Substitutions in a nanobody against an antibiotic biosynthesis monooxygenase

The target was an antibiotic biosynthesis monooxygenase from Cytophagales: MITRIVKMYFSEETAPLFLEIFEKHKVAIRNFPGCSHLQLVKEMDVPNCYCTVSRWDRQQSLENYRDSELFITVWRQVKPLFIRKTDAFSLEDFITVA

The starting nanobody, numbered sequentially along its chain, was: QVQLVESGGGSVQAGGSLRLSCAASGSTSGIFVNGWYRQAPGKQRELVAAITSNGRTNYADFVKGRFTISRDNAKNTVYLQMNSLKPEDTAVYYCKALKRPYDDDYSPEEYWGQGTQVTVSS

Predicted complex (target, then binder):
Amino acid sequence: MITRIVKMYFSEETAPLFLEIFEKHKVAIRNFPGCSHLQLVKEMDVPNCYCTVSRWDRQQSLENYRDSELFITVWRQVKPLFIRKTDAFSLEDFITVA
Amino acid sequence: QVQLVESGGGSVQAGGSLRLSCAASGSTSGIFVNGWYRQAPGKQRELVAAITSNGRTNYADFVKGRFTISRDNAKNTVYLQMNSLKPEDTAVYYCKALKRPYDDDYSPEEYWGQGTQVTVSS
């Protein structure tokens, strides 16, 4: 199980435009093969900073998403809205406490 | 360096219309977002509308379909068409531009106009 974290930084002007794009595509992303979780969170104390938290059954499923027409269409719209380089990384399950 | 100059402000009766203009001059290549803000006396400056270089627009909730932001690329000018004006729209209106000097530069330059007064009387 892979957790993908993508942290994005927007201006006051561009954050609402990102939220519209996310709203339009969130269900398609959540239903992409291998995706079991999709959440959008806000960074506390950093204005207009949003982070997606997604979970994938395996690395190949995440790679298939990132190569997909869906991802390319969304990213082409979102990337021009950034005011700071994204922080993004993948995490592999290690120890889980129930 | 970018200079922004607002025009089109003035006094109007409630229900009236005004069209604000924001002319950009200087090194305007790389502007990727334009915005209109307003500030009433004793209030915080607030975003009214924004437009990206590819034409996507965003409006504050209080606009409620009354205002339209647009851009004329040939004139380097951004407009705010304000219809159905209300006394609560009375404020100084400022235009803003965000400029990205290079394609992979994530640290945009911020430019502001000097403002134009809009007064809406009952």

All structures and binding effects here were computed, and none was measured.

The first variant combined F to L at position 32 in CDR1 with A to H at 50 and T to I at 57 in CDR2. Predicted affinity fell. Binder A50 had rested against target E13, while F32 had grazed target P80 and F82, and T57 target L17 and E20. The variant could not be placed reliably, and no single substitution could be blamed.

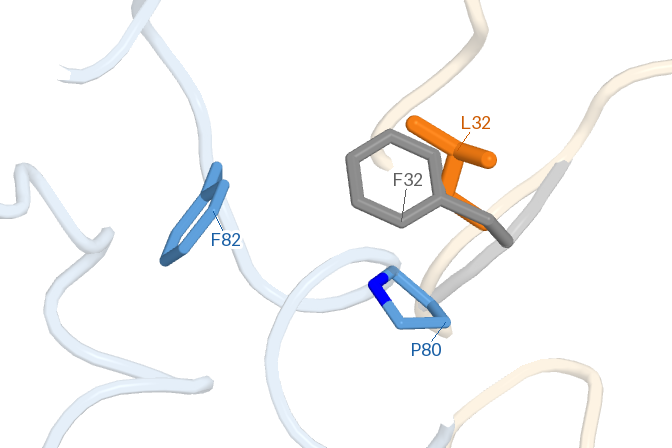
F to L at position 32 near target P80 and F82, overlaid on the parent pose, with the old side chain gray, the new one orange and target residues blue. Only one of the repeated predictions is pictured each time, with dashes for its possible hydrogen bonds; the discussion ignores those that don't recur across predictions.

With Y to L at position 106 in CDR3, predicted affinity rose. The tyrosine had lain against target F82, R84 and K85, whereas leucine made no lasting contact, so the contacts did not explain the gain. This variant became the parent sequence.

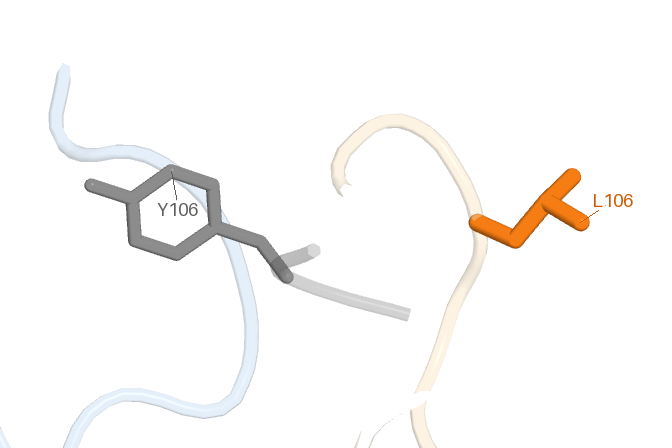
Y to L at position 106, with the old binder overlaid on the new pose and no target residue near enough to draw.

T to Y at position 57, paired with D to T at 105 in CDR3, was superior by the score. Position 57 still only brushed target L17, and 105 stayed clear of the target. Binder N58, however, gained a hydrogen bond to the target's E13 backbone, suggesting an indirect effect. Both substitutions were kept.

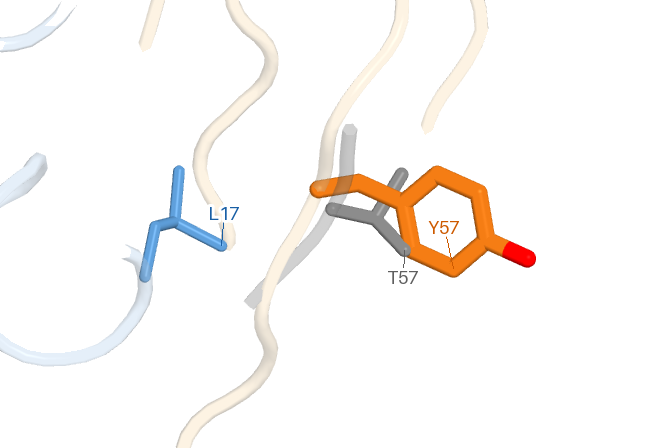
T to Y at position 57 beside target L17.

Next came V to R at position 33 in CDR1, N to Y at 58 in CDR2 and D to I at 104 in CDR3. Predicted affinity fell sharply, and the pose became uncertain. Binder V33 had packed against target E13, and D104 had skimmed target R84 and K85. N58 had touched target L17 and bonded to the E13 backbone through an amide that tyrosine lacks, though the effects could not be separated.

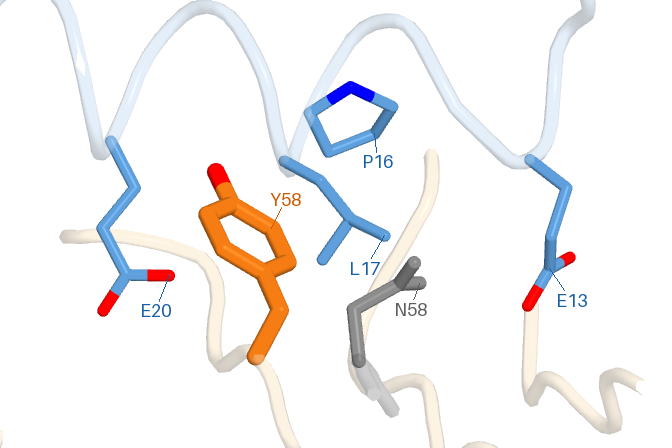
N to Y at position 58 with target E13, P16, L17 and E20.

V to Y at position 33 with N to V at 58 gave much lower predicted affinity. No dependable pose emerged. Tyrosine may have crowded target E13, and valine's side chain could not replace the hydrogen bond from binder N58.

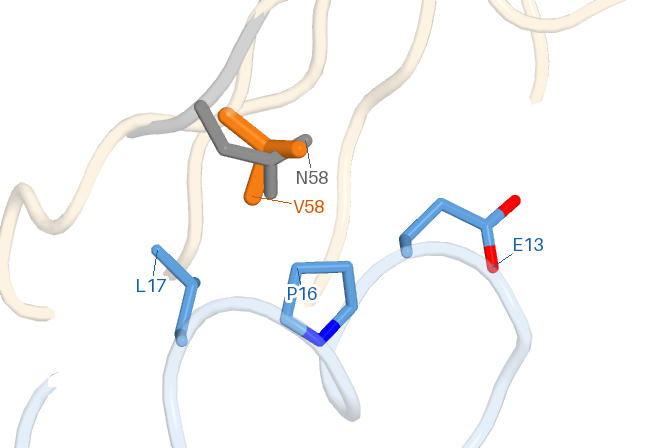
N to V at position 58, overlaid on the parent pose, near target E13, P16 and L17.

A variant with V to N at position 33 and P to W at 108 in CDR3 was inferior by the score. The old residues had packed against target E13 and I83, respectively. The nanobody now sat differently: N33 hydrogen-bonded to target E69 and the D67 backbone, W108 met target W75, and both touched I72. These new contacts did not compensate for the old arrangement.

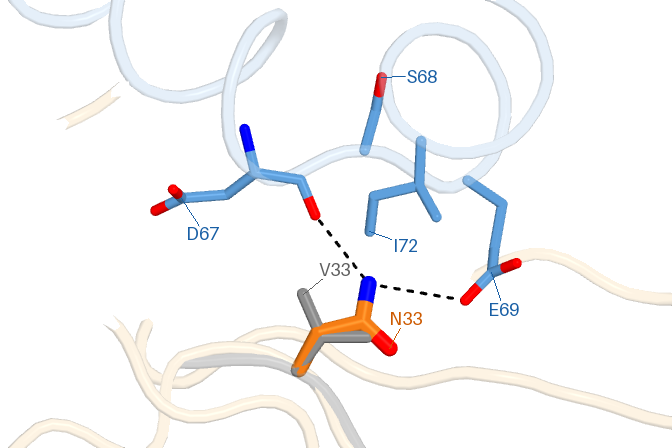
V to N at position 33, with the old binder overlaid on the new pose, near target D67, S68, E69 and I72.

After V to I at position 33 and D to Y at 104, predicted affinity dropped steeply. The model found no convincing placement. Isoleucine adds just one carbon beside target E13, but the aromatic ring replacing aspartate near target R84 and K85 could equally have been responsible.

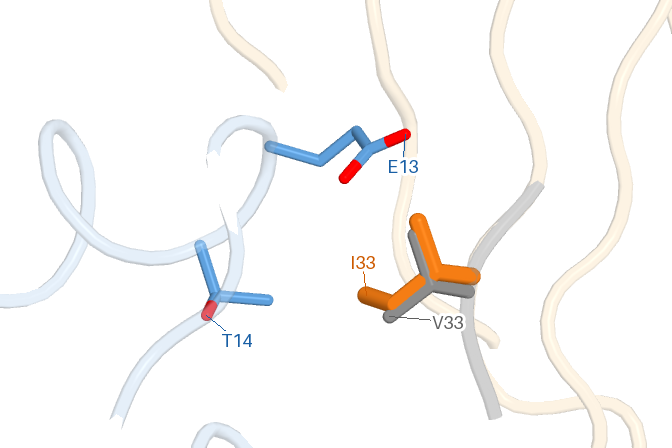
V to I at position 33 beside target E13 and T14.

F to H at position 32 was far inferior by the score. Phenylalanine had only lightly touched target P80, F82 and I83, yet histidine left the pose unresolved. A smaller, more polar ring probably suited this hydrophobic patch poorly.

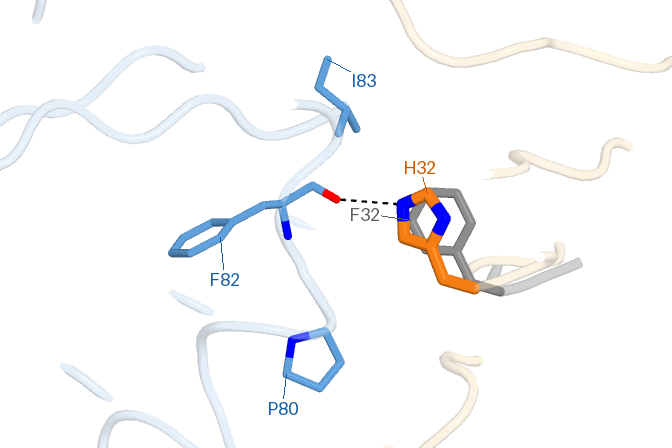
F to H at position 32 with target P80, F82 and I83.

For A to E at position 50, predicted affinity was much lower. Alanine's methyl group had sat against target E13, and with glutamate no clear pose formed. Added bulk and a negative charge facing target E12 and E13 were both plausible causes.

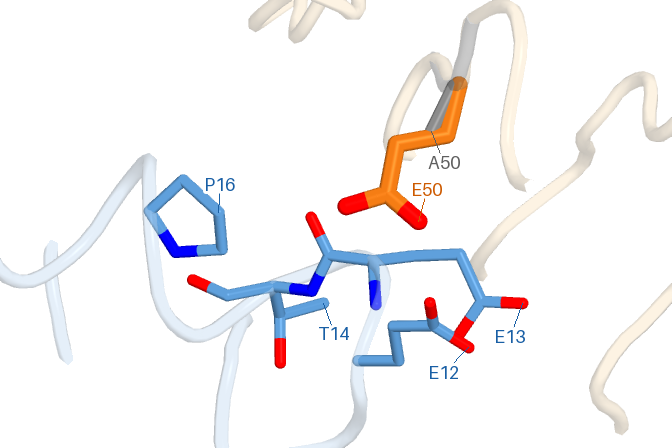
A to E at position 50, overlaid on the parent pose, near target E12, E13, T14 and P16.

F to L at position 32, now alone, made predicted affinity fall substantially. Leucine packed against target I83, but binder L47 lost contact with target E12, R56 lost target L17, and R100 lost its hydrogen bond to the target's P80 backbone. A large ring here may have helped seat the whole nanobody.

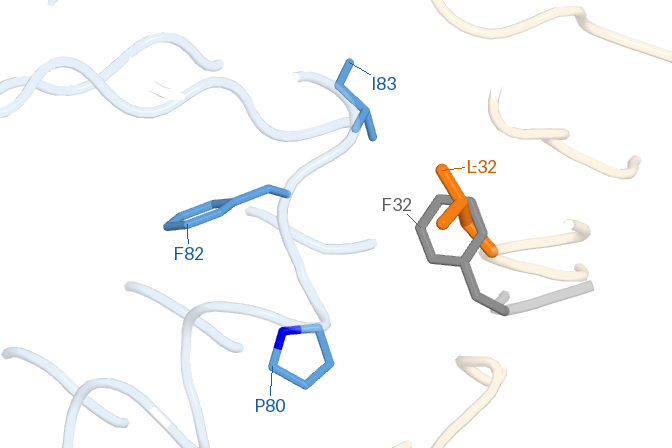
F to L at position 32 beside target P80, F82 and I83.

With K to Y at position 96 in CDR3, predicted affinity was far lower. Lysine had lain against target E13 and formed a salt bridge with it. Neutral tyrosine could not supply that charge pairing, which likely explained why no reliable pose remained.

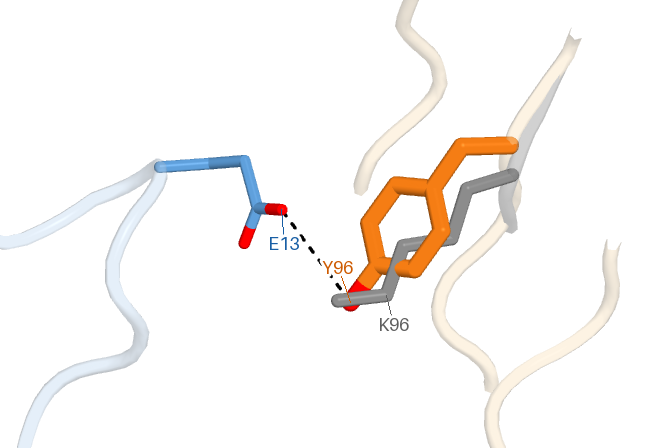
K to Y at position 96 beside target E13.

R to V at position 100 in CDR3 also proved far inferior by the score. Arginine had hydrogen-bonded to the backbone of target P80 and F82, where a helix gives way to a loop. Valine has neither the reach nor the side-chain donors for this, and the placement became doubtful.

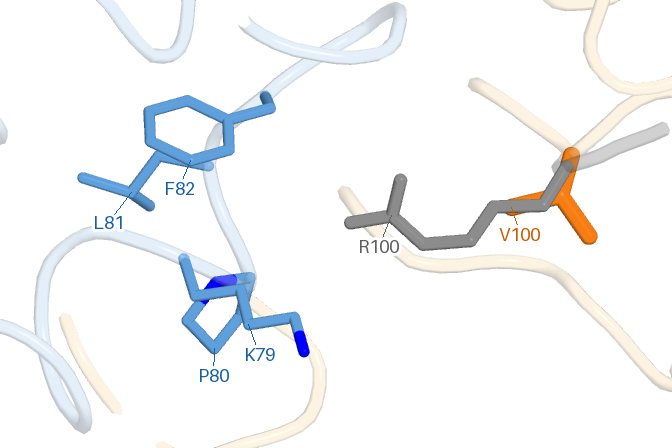
R to V at position 100 with target K79, P80, L81 and F82.

Changing L to Y at position 98 in CDR3 brought a large fall in predicted affinity. Leucine had made only glancing contact with target S11 and E13. Tyrosine yielded no credible pose, perhaps because its rigid ring fitted that space badly.

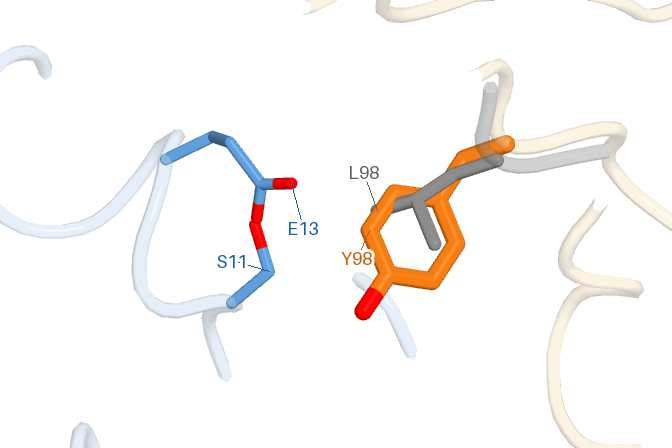
L to Y at position 98 near target S11 and E13.

For T to I at position 52 in CDR2, predicted affinity was higher. Threonine had hardly reached target L17 and L81, whereas isoleucine packed against both and against T14. Binder F32 also settled against target I83. Exchanging a hydroxyl for more hydrocarbon apparently suited this largely nonpolar helical surface, and the variant became the parent sequence.

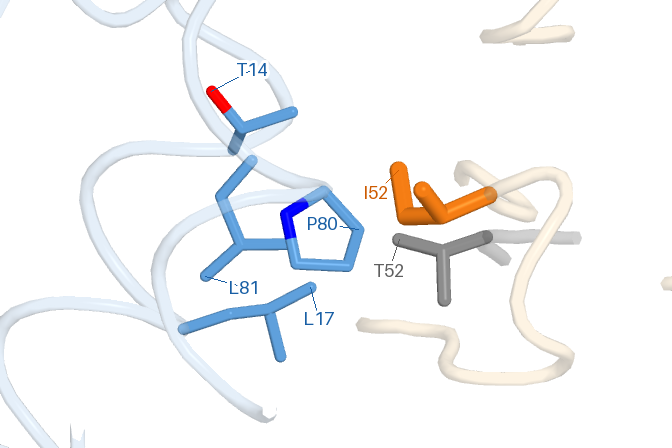
T to I at position 52 with target T14, L17, P80 and L81.

V to H at position 33 lowered predicted affinity greatly. Valine's packing against target E13 gave way to an undetermined pose. This substitution, made alone, suggested a close fit around valine, consistent with the earlier variants here.

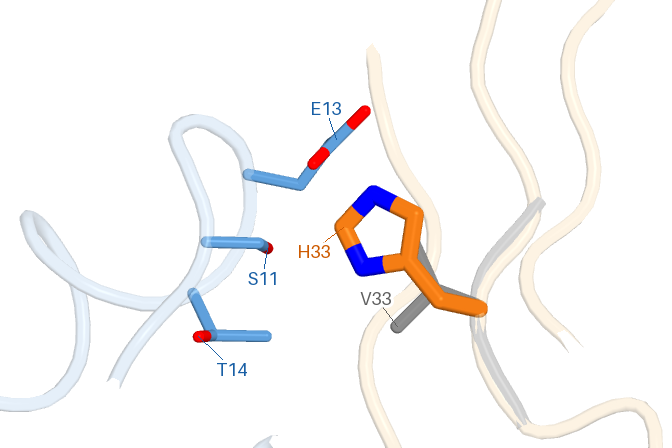
V to H at position 33, overlaid on the parent pose, near target S11, E13 and T14.

Another variant joined F to W at position 32, R to L at 56 in CDR2 and P to R at 101 in CDR3. Predicted affinity rose. Tryptophan kept the contact with target I83 and added a hydrogen bond to the P80 backbone, which its indole NH can donate. Binder R56 had packed against target I21 and hydrogen-bonded to Q77, while leucine only skimmed these, L17 and L81. Position 101 had no persistent contact before or after. Tryptophan was a plausible but unproven source of the gain, and all three were carried forward.

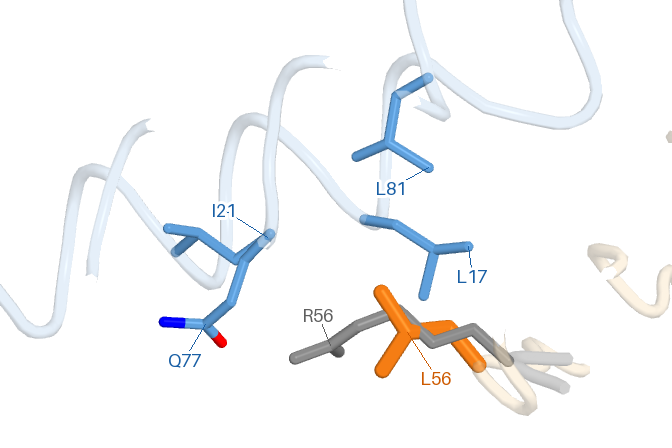
R to L at position 56 with target L17, I21, Q77 and L81.

L to V at position 98 was much inferior by the score. The shorter side chain still brushed target E13 and I83 but no longer S11. Binder W32 gained contacts with target S11, T14 and L81, while Y37 lost its packing against target E13, L47 against E12, and I52 against L17. Leucine's particular shape may have kept its neighbors aligned.

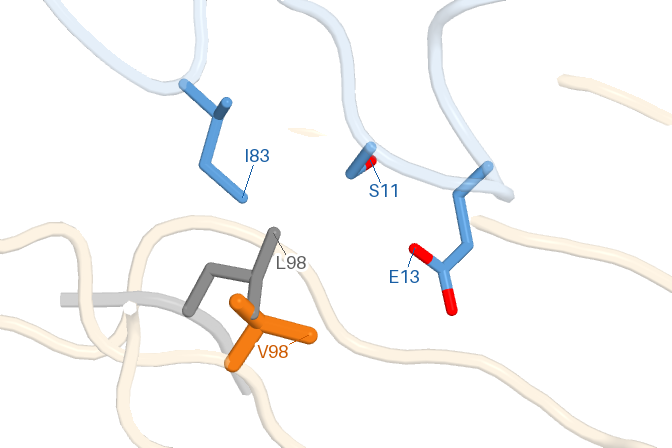
L to V at position 98 near target S11, E13 and I83.

With L to F at position 56 and R to Y at 100, predicted affinity fell a long way. No trustworthy pose was found. Losing arginine's bonds to the target's P80 and F82 backbone was the likelier cause, given the earlier valine result, although phenylalanine near target L17 and I21 was never tested alone.

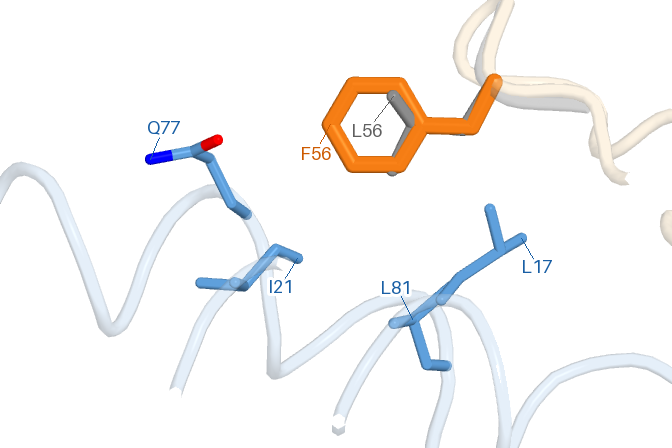
L to F at position 56 with target L17, I21, Q77 and L81.

The best design carried W32, I52, L56, Y57, R101, T105 and L106. Its predicted affinity was far higher than at the start, and its interface was modelled with confidence. Its sequence was: QVQLVESGGGSVQAGGSLRLSCAASGSTSGIWVNGWYRQAPGKQRELVAAIISNGLYNYADFVKGRFTISRDNAKNTVYLQMNSLKPEDTAVYYCKALKRRYDDTLSPEEYWGQGTQVTVSS

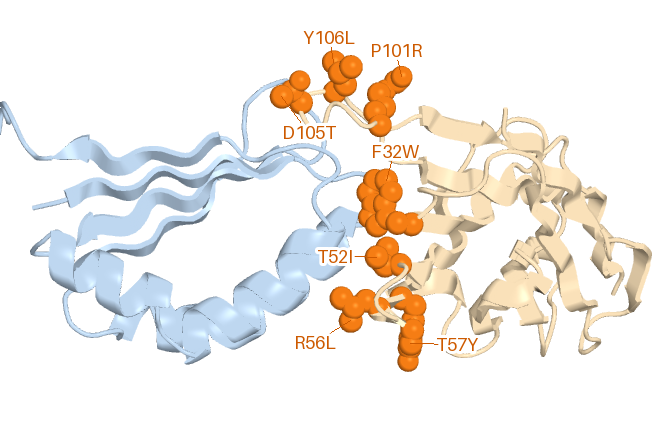
The final complex, with the target pale blue, the binder pale orange and side chains that differ from the start as orange spheres.

The predictions favored a close fit around target E13: a positive lysine at binder position 96, small nonpolar V33 and A50, and N58 bonding to the backbone. Framework Y37 and L47 covered target E12 and E13, with Y37 hydrogen-bonding to both. The target's L17 and L81 suited a branched hydrophobic residue at 52. Its P80 to I83 stretch suited a large aromatic at 32 and arginine's hydrogen-bond donors at 100, while binder N54, P108 and D104 met target P80, I83 and K85, respectively.

The predictions disfavored added bulk or negative charge beside target E13, loss of binder K96 or R100, and smaller residues at 32. They also favored keeping leucine at 98, where both a larger and a smaller replacement fared much worse despite how little it touched the target.